# Shaping a minibinder against Streptomyces Syd

The starting design is a 91-residue minibinder with three helices lying against its target, the Syd protein from Streptomyces.

Target: MTDDENRATLFFYPPVDDADSWHMTFEGLEEALKERFPGALIQTLPTPFREGNFLSFEVLVAEGVGVRGTATIPIEECGCITLKLVTPGEAAPFAQWLRDDFIPSPDLIRFSSEGAMEIGDETHWELPRSGEQAGIEEDLRAHIAYVESI

Starting design: SYYLILIILIIIYLIYIMSEIEEFIKKLEKKSKKKGNNHFLVLAISFFDDEIIDAFEEIEESDDEDELEEFKEKFEEKFDKVFDRLLKKYQ

The predicted pose of the binder on its target:
């Protein structure tokens, strides 16, 4: 049995009616990642088929637990942070940091997944507004289970 | 070798889909401005960015024929499924 059964690529982004609320810059995100996750590996690269750049990162969310992701600005002033093929347990500490520290308010974060895109689910999921990583992990796991049930 | 053939096939597919994605995104941008629906555009672009980045990384980092073949099959199936759904929805 492998951990791949619970892995998903997750997208975090602002709400529809506050698309420009993050004020994300790659410089600001890089500084925040390095402060929270010492030893973060970060690289800015050109996007593959449109103008602009994306930020690629790899961080340790716990001892021996690495998470890879990207940050993009798909449309003007609207950021998106992607975590690649993560388990809910790997993603939860990162998502908690986003909710509590990086994003201006817990109400300004939504999530979906690559699997949701594959089944055509357009729901913008929310994180718990407060509380510990376990609550986030539970909601991420519920999302993955929902996508797999369809 | 078959390994080199797999790399070439993936690259050919990537060249094709990047052109198709660019055209599709231009259409979405026109509709988004008229309807004010920026969020689906954000998700679609993010999905396409992620998939193409993953494909280039796999080509560069793979040294295992079986791994590359499995990636090619999964990538093409996933992309075709999602792209076809998006085209039908937003035509």
């Amino acid at each position: 049995m492998t951990d791949d059964e619970n892995r998903a690529t997750l997208f975090f982004y602002p709400p529809v009616d506050d698309a420009d609320s993050w004020h994300m810059t790659f410089e600001g995100l890089e500084e925040a990642l390095k402060e929270r996750f010492p030893g973060a590996l970060i690289q800015t690269l050109p996007t593959p088929f449109r103008e602009g750049n994306f930020l690629s990162f790899e961080v340790l969310v716990a001892e021996g637990v690495g998470v890879r992701g990207t940050a993009t600005i798909p449309i003007e002033e609207c950021g998106c942070i992607t975590l690649k093929l993560v388990t809910p347990g790997e993603a939860a500490p990162f998502a908690q940091w986003l909710r509590d520290d990086f994003i201006p308010s817990p109400d300004l974060i939504r999530f979906s997944s690559e699997g949701a895109m594959e089944i055509g689910d357009e729901t913008h999921w929310e994180l718990p507004r407060s509380g510990e990583q376990a609550g986030i992990e539970e909601d991420l796991r519920a999302h993955i289970a929902y996508v797999e049930s369809i | 070798s078959y390994y080199l053939i797999l790399i070439i096939l993936i690259i050919i597919y990537l060249i094709y889909i990047m052109s198709e994605i660019e055209e599709f995104i231009k259409k979405l941008e026109k509709k988004s401005k008229k309807k004010g629906n920026n969020h689906f555009l954000v998700l679609a672009i993010s999905f396409f960015d992620d998939e193409i980045i993953d494909a280039f990384e796999e080509i560069e980092e793979s040294d295992d024929e079986d791994e590359l073949e499995e990636f090619k099959e999964k990538f093409e199936e996933k992309f075709d499924k999602v792209f076809d759904r998006l085209l039908k929805k937003y035509q």

The binder's helix 2 runs across the target's strands, helix 1 rests on the target's Phe49 loop, and helix 3 meets the target helix bearing Glu114 and Met117. The binder loop before helix 2 reaches target Tyr13 and Val16.

Every structure and binding change here comes from a computer model, not from measurement. Each round mutates the best design so far, the incumbent, and is compared with it.

## 1. Met18Gln and Glu22Ser

Problem: In helix 1, Met18 packs against target Phe49 and Glu22 grazes it. Would a Met18Gln, Glu22Ser variant outbind the incumbent?

Solution: Probably not; they are predicted to be about even. Ser22 makes no lasting contact, but Gln18 still meets target Phe49, perhaps because glutamine has a similar reach to methionine.

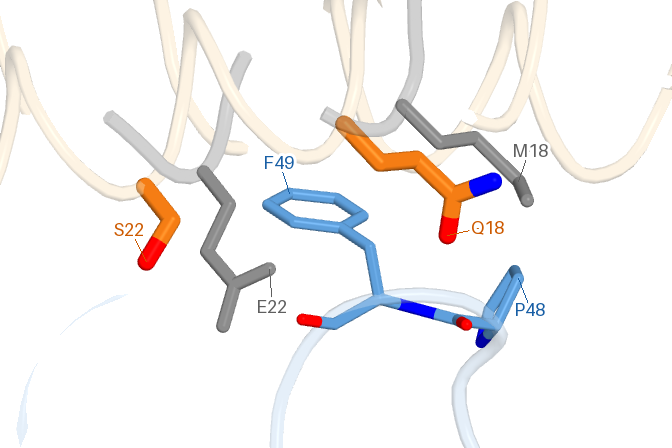
Met18Gln and Glu22Ser near target Pro48 and Phe49, with old side chains gray, new ones orange and target residues blue. Each close-up shows one of several predicted models, with close polar atoms joined by dashes; a bond that most other predictions lack is treated as absent in the text.

## 2. Phe48His and Ile53Leu

Problem: In helix 2, Phe48 touches target Phe49, and Ile53 touches target Pro48 and Phe54. Do Phe48His and Ile53Leu improve binding?

Solution: No, predicted binding is far worse. The model cannot place this variant reliably, so its contacts are unknown. A more polar ring and altered branching may both suit this hydrophobic patch poorly.

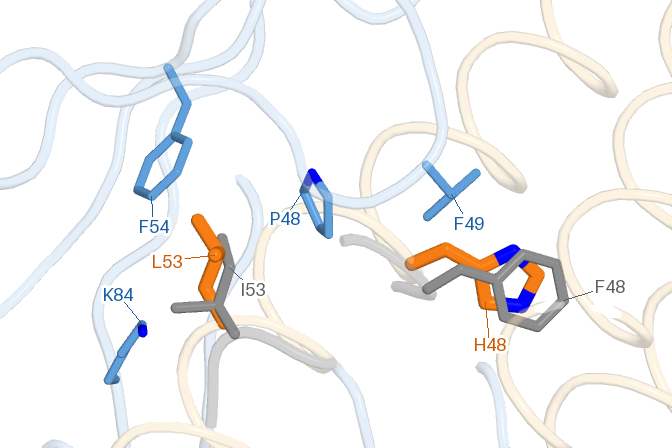
Phe48His and Ile53Leu, laid onto the earlier pose, with target Pro48, Phe49, Phe54 and Lys84.

## 3. Glu57Val and Arg85Gly

Problem: Glu57 in helix 2 pairs with target Arg68. Arg85 in helix 3 touches target Ile119 and hydrogen-bonds to target Glu118's backbone. Could Glu57Val and Arg85Gly tighten the hold?

Solution: No, the modelled hold is looser. Both polar links vanish, as does the salt bridge from binder Asp50 to target Lys84. New hydrogen bonds elsewhere apparently cannot compensate.

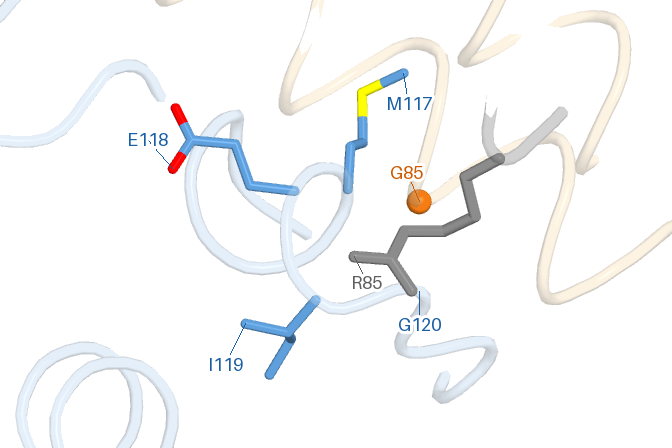
Arg85Gly beside target Met117, Glu118, Ile119 and Gly120.

## 4. His39Ser and Phe48Tyr

Problem: His39, in the loop, lies along target Tyr13 through Val16 and Ala19, hydrogen-bonding to the backbone. Phe48 touches target Phe49. Could His39Ser and Phe48Tyr cost some grip?

Solution: Yes, the predicted grip loosens. Ser39 touches target Val16 and His124 without those hydrogen bonds, while Tyr48 still meets target Phe49. Either mutation could be responsible.

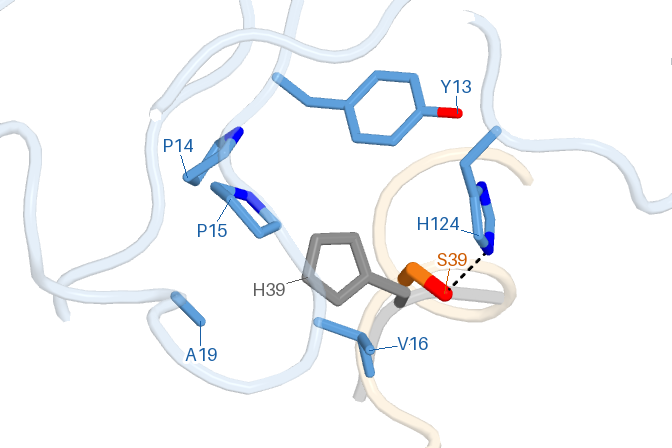
His39Ser with target Tyr13, Pro14, Pro15, Val16, Ala19 and His124.

## 5. Phe47Leu and Tyr90Leu

Problem: Phe47 in helix 2 rests on target Glu114 and Met117, while Tyr90 in helix 3 has no stable target contact. Would Phe47Leu with Tyr90Leu beat the incumbent?

Solution: Probably not; it is predicted to fall far short. Leu47 keeps both partners and adds target Phe11, and Leu90 stays clear. The contacts do not explain the drop.

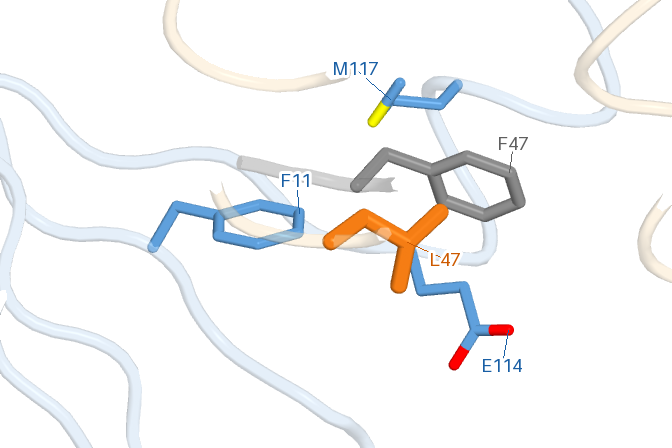
Phe47Leu among target Phe11, Glu114 and Met117.

## 6. Ile21Glu

Problem: Ile21 in helix 1 leans on target Phe49. Does Ile21Glu improve binding?

Solution: No, computed binding is worse. Glu21 still reaches target Phe49, but binder Ile25 and Phe48 lose it. A charge probably disturbs this hydrophobic cluster.

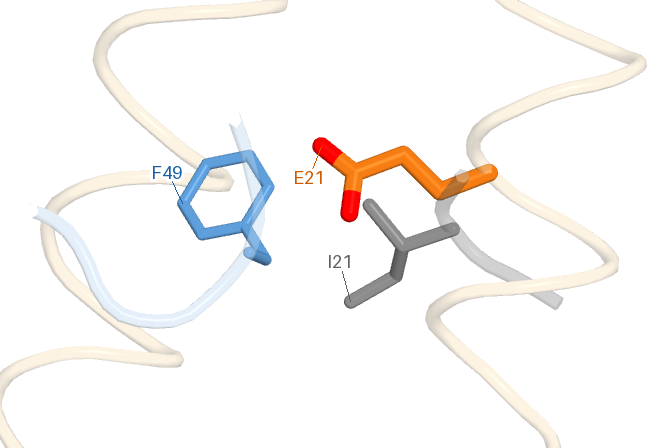
Ile21Glu beside target Phe49.

## 7. Ala44Met

Problem: Ala44 in helix 2 only brushes target Met117. Could Ala44Met give a tighter hold?

Solution: No, the predicted hold stays similar. Binder Val42 picks up target Tyr13, but Met44 itself still only brushes target Met117, so the extra length seems to find nothing to fill.

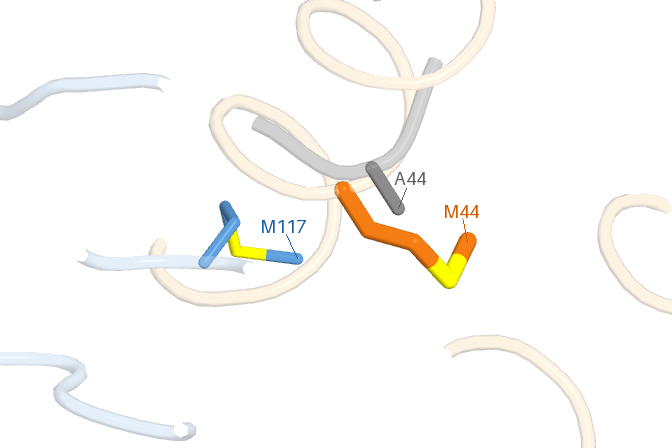
Ala44Met near target Met117.

## 8. His39Ala

Problem: His39 packs along the target's Tyr13 to Ala19 stretch and hydrogen-bonds to its backbone. Could His39Ala cost some grip?

Solution: No, the predicted grip tightens, and this variant becomes the incumbent. Ala39 keeps only target Tyr13 and Val16, so the contacts do not explain the gain. A small side chain may let the loop settle more comfortably, in which case round 4's loss would reflect serine's polarity or the accompanying Phe48Tyr.

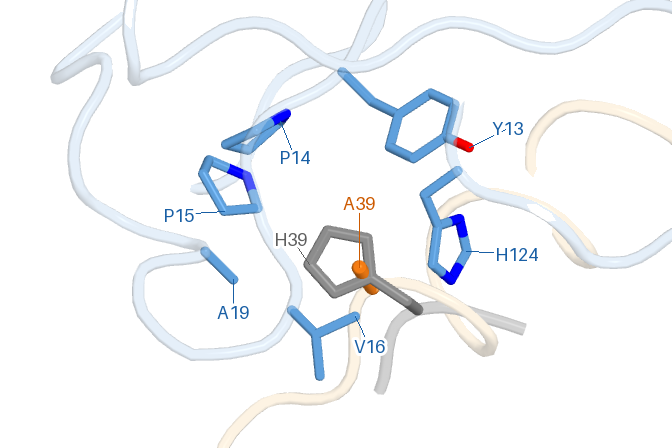
His39Ala with target Tyr13, Pro14, Pro15, Val16, Ala19 and His124.

## 9. Phe48Tyr and Lys89Ala

Problem: Phe48 packs against target Phe49, and Lys89 in helix 3 forms a salt bridge with target Glu122. Would Phe48Tyr with Lys89Ala outbind the incumbent?

Solution: Probably not; it is expected to fall far short. Both new residues only skim their partners. Losing a charge pair while adding a hydroxyl to a hydrophobic cluster may weaken two separate patches.

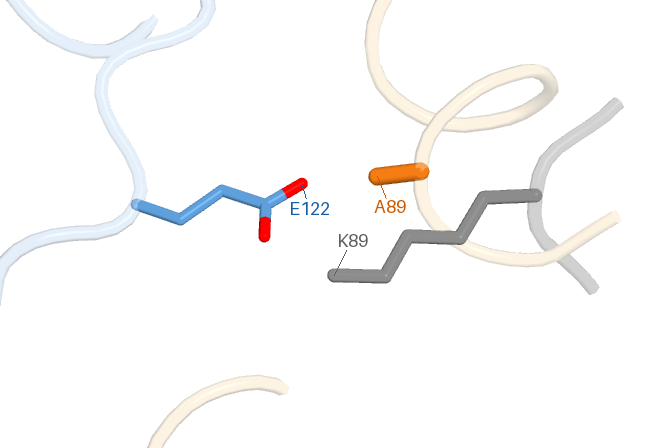
Lys89Ala near target Glu122.

## 10. Phe40Arg and Phe48Tyr

Problem: Phe40, in the loop, rests on target Glu122, and Phe48 on target Phe49. Do Phe40Arg and Phe48Tyr improve binding?

Solution: No, predicted binding is far worse. Arg40 only grazes target His124 instead of pairing with target Glu122, and Tyr48 hardly meets target Phe49. Binder Glu57 also loses target Arg68. Phe48Tyr is a recurring suspect, though never tested alone.

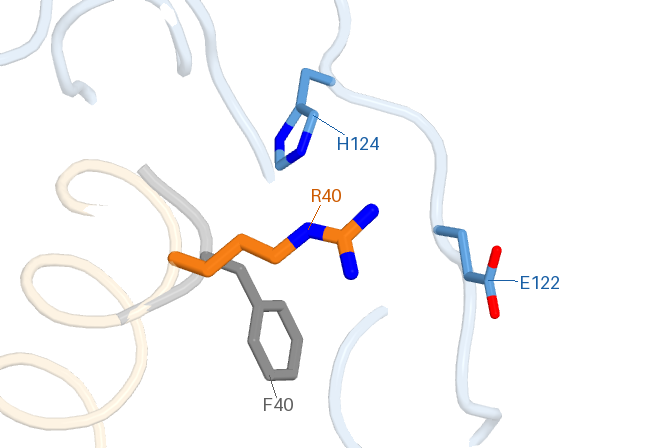
Phe40Arg near target Glu122 and His124.

## 11. Lys89Ala

Problem: Lys89 packs against target Glu122 and pairs with its charge. Could Lys89Ala alone tighten the hold?

Solution: No, the modelled hold is looser. Ala89 loses contact, and binder Arg85 loses a hydrogen bond to target Met117's backbone. The salt bridge probably anchors the end of helix 3. Round 9's steeper fall suggests that Phe48Tyr adds its own penalty.

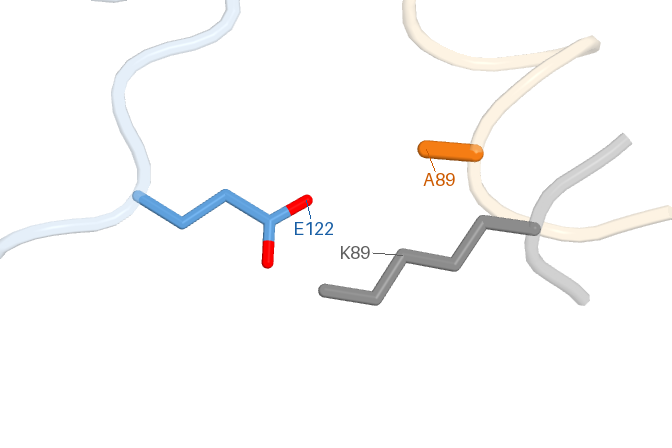
Lys89Ala and target Glu122.

## 12. Asn37Leu and Lys89Leu

Problem: Asn37, in the loop, brushes target Val16, while Lys89 pairs with target Glu122. Could Asn37Leu and Lys89Leu cost some grip?

Solution: Yes, the predicted grip loosens greatly. Leu37 has no lasting contact, and Leu89 only skims target Glu122. Hydrophobic bulk seems no substitute for the positive charge, though Asn37Leu may share the blame.

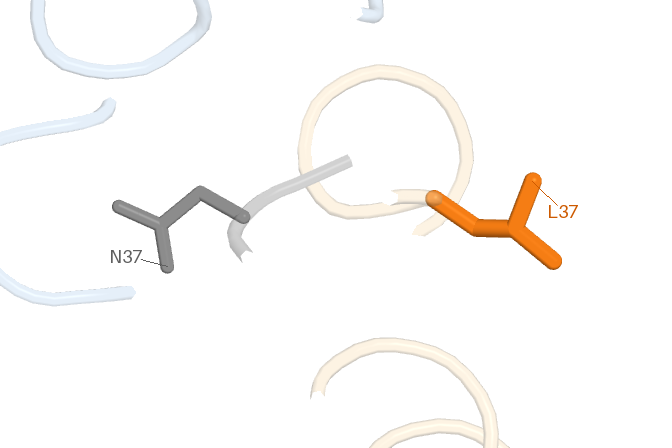
Asn37Leu, with the old binder laid onto the new pose and no target residue near enough to draw.

## 13. Phe47His

Problem: Phe47 packs against target Glu114 and Met117. Would a Phe47His variant beat the incumbent?

Solution: Probably not; it is predicted to fall short. His47 keeps only target Met117, binder Leu43 loses target Phe11, and binder Glu51 approaches the like-charged target Glu118. Together with round 5, this suggests the site prefers a large, nonpolar ring.

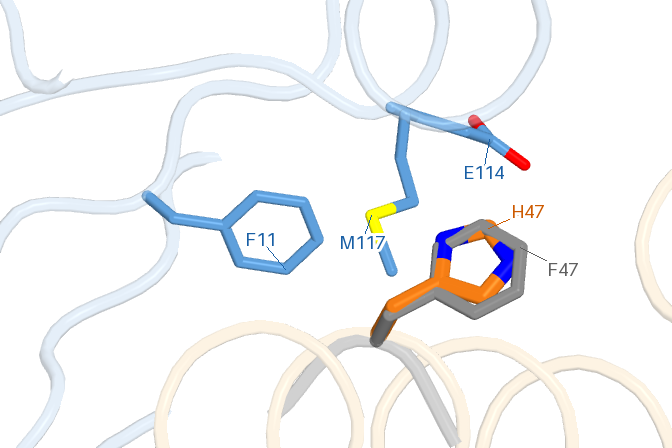
Phe47His among target Phe11, Glu114 and Met117.

## 14. Asp49Glu

Problem: Asp49 in helix 2 touches target Phe49 and Thr72 and forms a salt bridge with target Arg50. Does Asp49Glu improve binding?

Solution: No, computed binding is worse. Glu49 keeps the bridge but trades target Thr72 for target Pro48, which binder Phe56 loses. The charge fits, but the extra carbon probably upsets the packing.

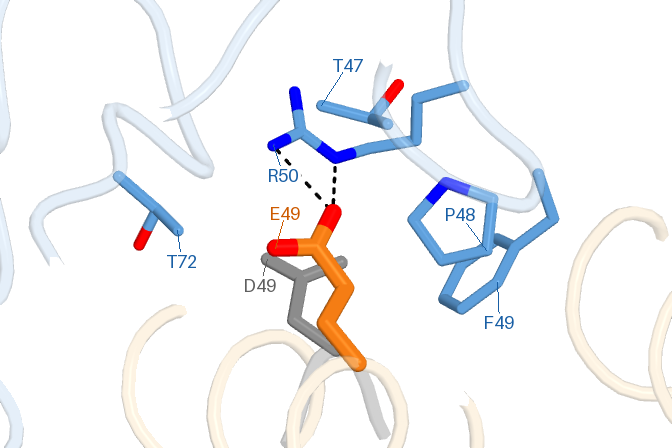
Asp49Glu with target Thr47, Pro48, Phe49, Arg50 and Thr72.

## 15. Asn38Ala and Leu43Asn

Problem: Asn38, in the loop, grazes target Val16 and Ile75. Leu43 in helix 2 packs against target Phe11, Ser112 and Met117. Could Asn38Ala and Leu43Asn tighten the hold?

Solution: Yes, the predicted hold is tighter, making this the new incumbent. Ala38 only brushes target Ile75. Asn43 touches target Tyr13 and Met117 and hydrogen-bonds to target Glu122's backbone, while binder Tyr90 also bonds to that glutamate. These links may outweigh binder Ile21 and Ile25 leaving target Phe49, but neither mutation is tested alone.

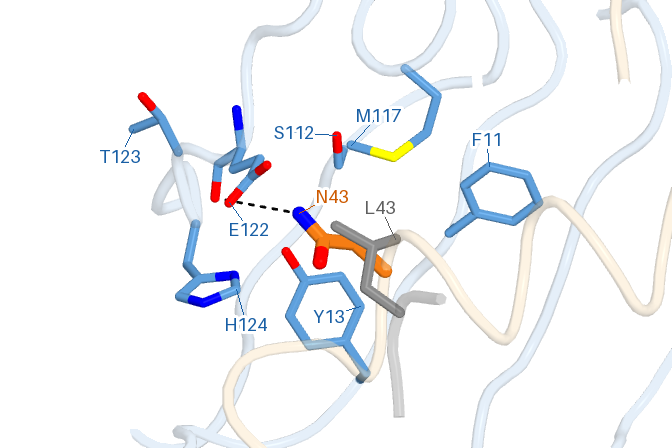
Leu43Asn with target Phe11, Tyr13, Ser112, Met117, Glu122, Thr123 and His124.

## 16. Val82Met

Problem: Val82 in helix 3 lightly touches target Met117 and Glu118. Could Val82Met cost some grip?

Solution: Yes, the modelled grip loosens greatly. Met82 packs against both residues, but binder Asn43 loses target Met117 and its hydrogen bond to target Glu122. The longer side chain probably shifts the binder out of a better fit.

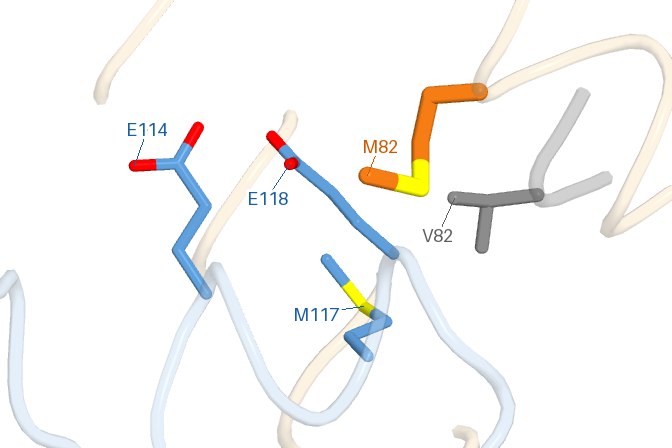
Val82Met against target Glu114, Met117 and Glu118.

## What this target wants

The best design is that of round 15, carrying Asn38Ala, His39Ala and Leu43Asn. Its interface is modelled with confidence, and it is predicted to bind far better than the start.

Final design: SYYLILIILIIIYLIYIMSEIEEFIKKLEKKSKKKGNAAFLVNAISFFDDEIIDAFEEIEESDDEDELEEFKEKFEEKFDKVFDRLLKKYQ

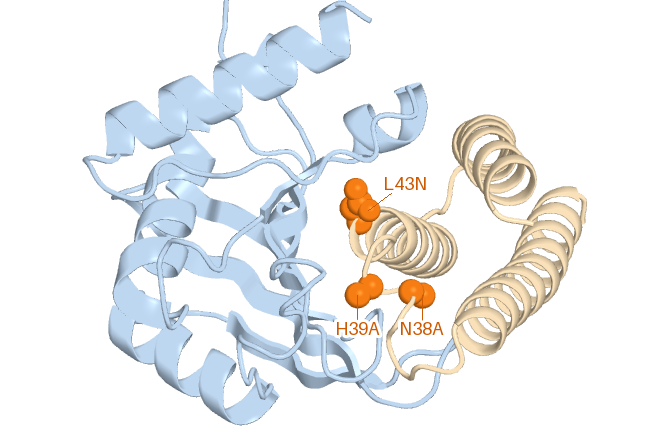
The final complex, with the target pale blue, the binder pale orange and side chains that differ from the start as orange spheres.

The predictions favor an interface carried by helix 2, with nonpolar side chains at its center: binder Phe47 against target Phe11 and Met117, and binder Ile52, Ile53 and Phe56 against target Phe49, Phe54 and Pro48 respectively. Binder Ile21 and Phe48 seem best left hydrophobic, although neither keeps a firm target contact in the final model.

Matched charges surround that center. Binder Asp49 meets target Arg50, binder Asp50 and Asp54 meet target Lys84, and binder Glu57 meets target Arg68. From helix 3, Lys78 pairs with target Glu114, Lys89 pairs with target Glu122, and Arg85 bonds to the target's backbone. The predictions also favor a small alanine at binder position 39 and, as a pair, Ala38 with the hydrogen-bonding Asn43.

They argue against removing Lys89's charge, putting polar groups at binder positions 21, 47 or probably 48, and lengthening Asp49 or Val82. On this target, extra contacts do not reliably improve predicted binding, especially when they displace a neighbor's.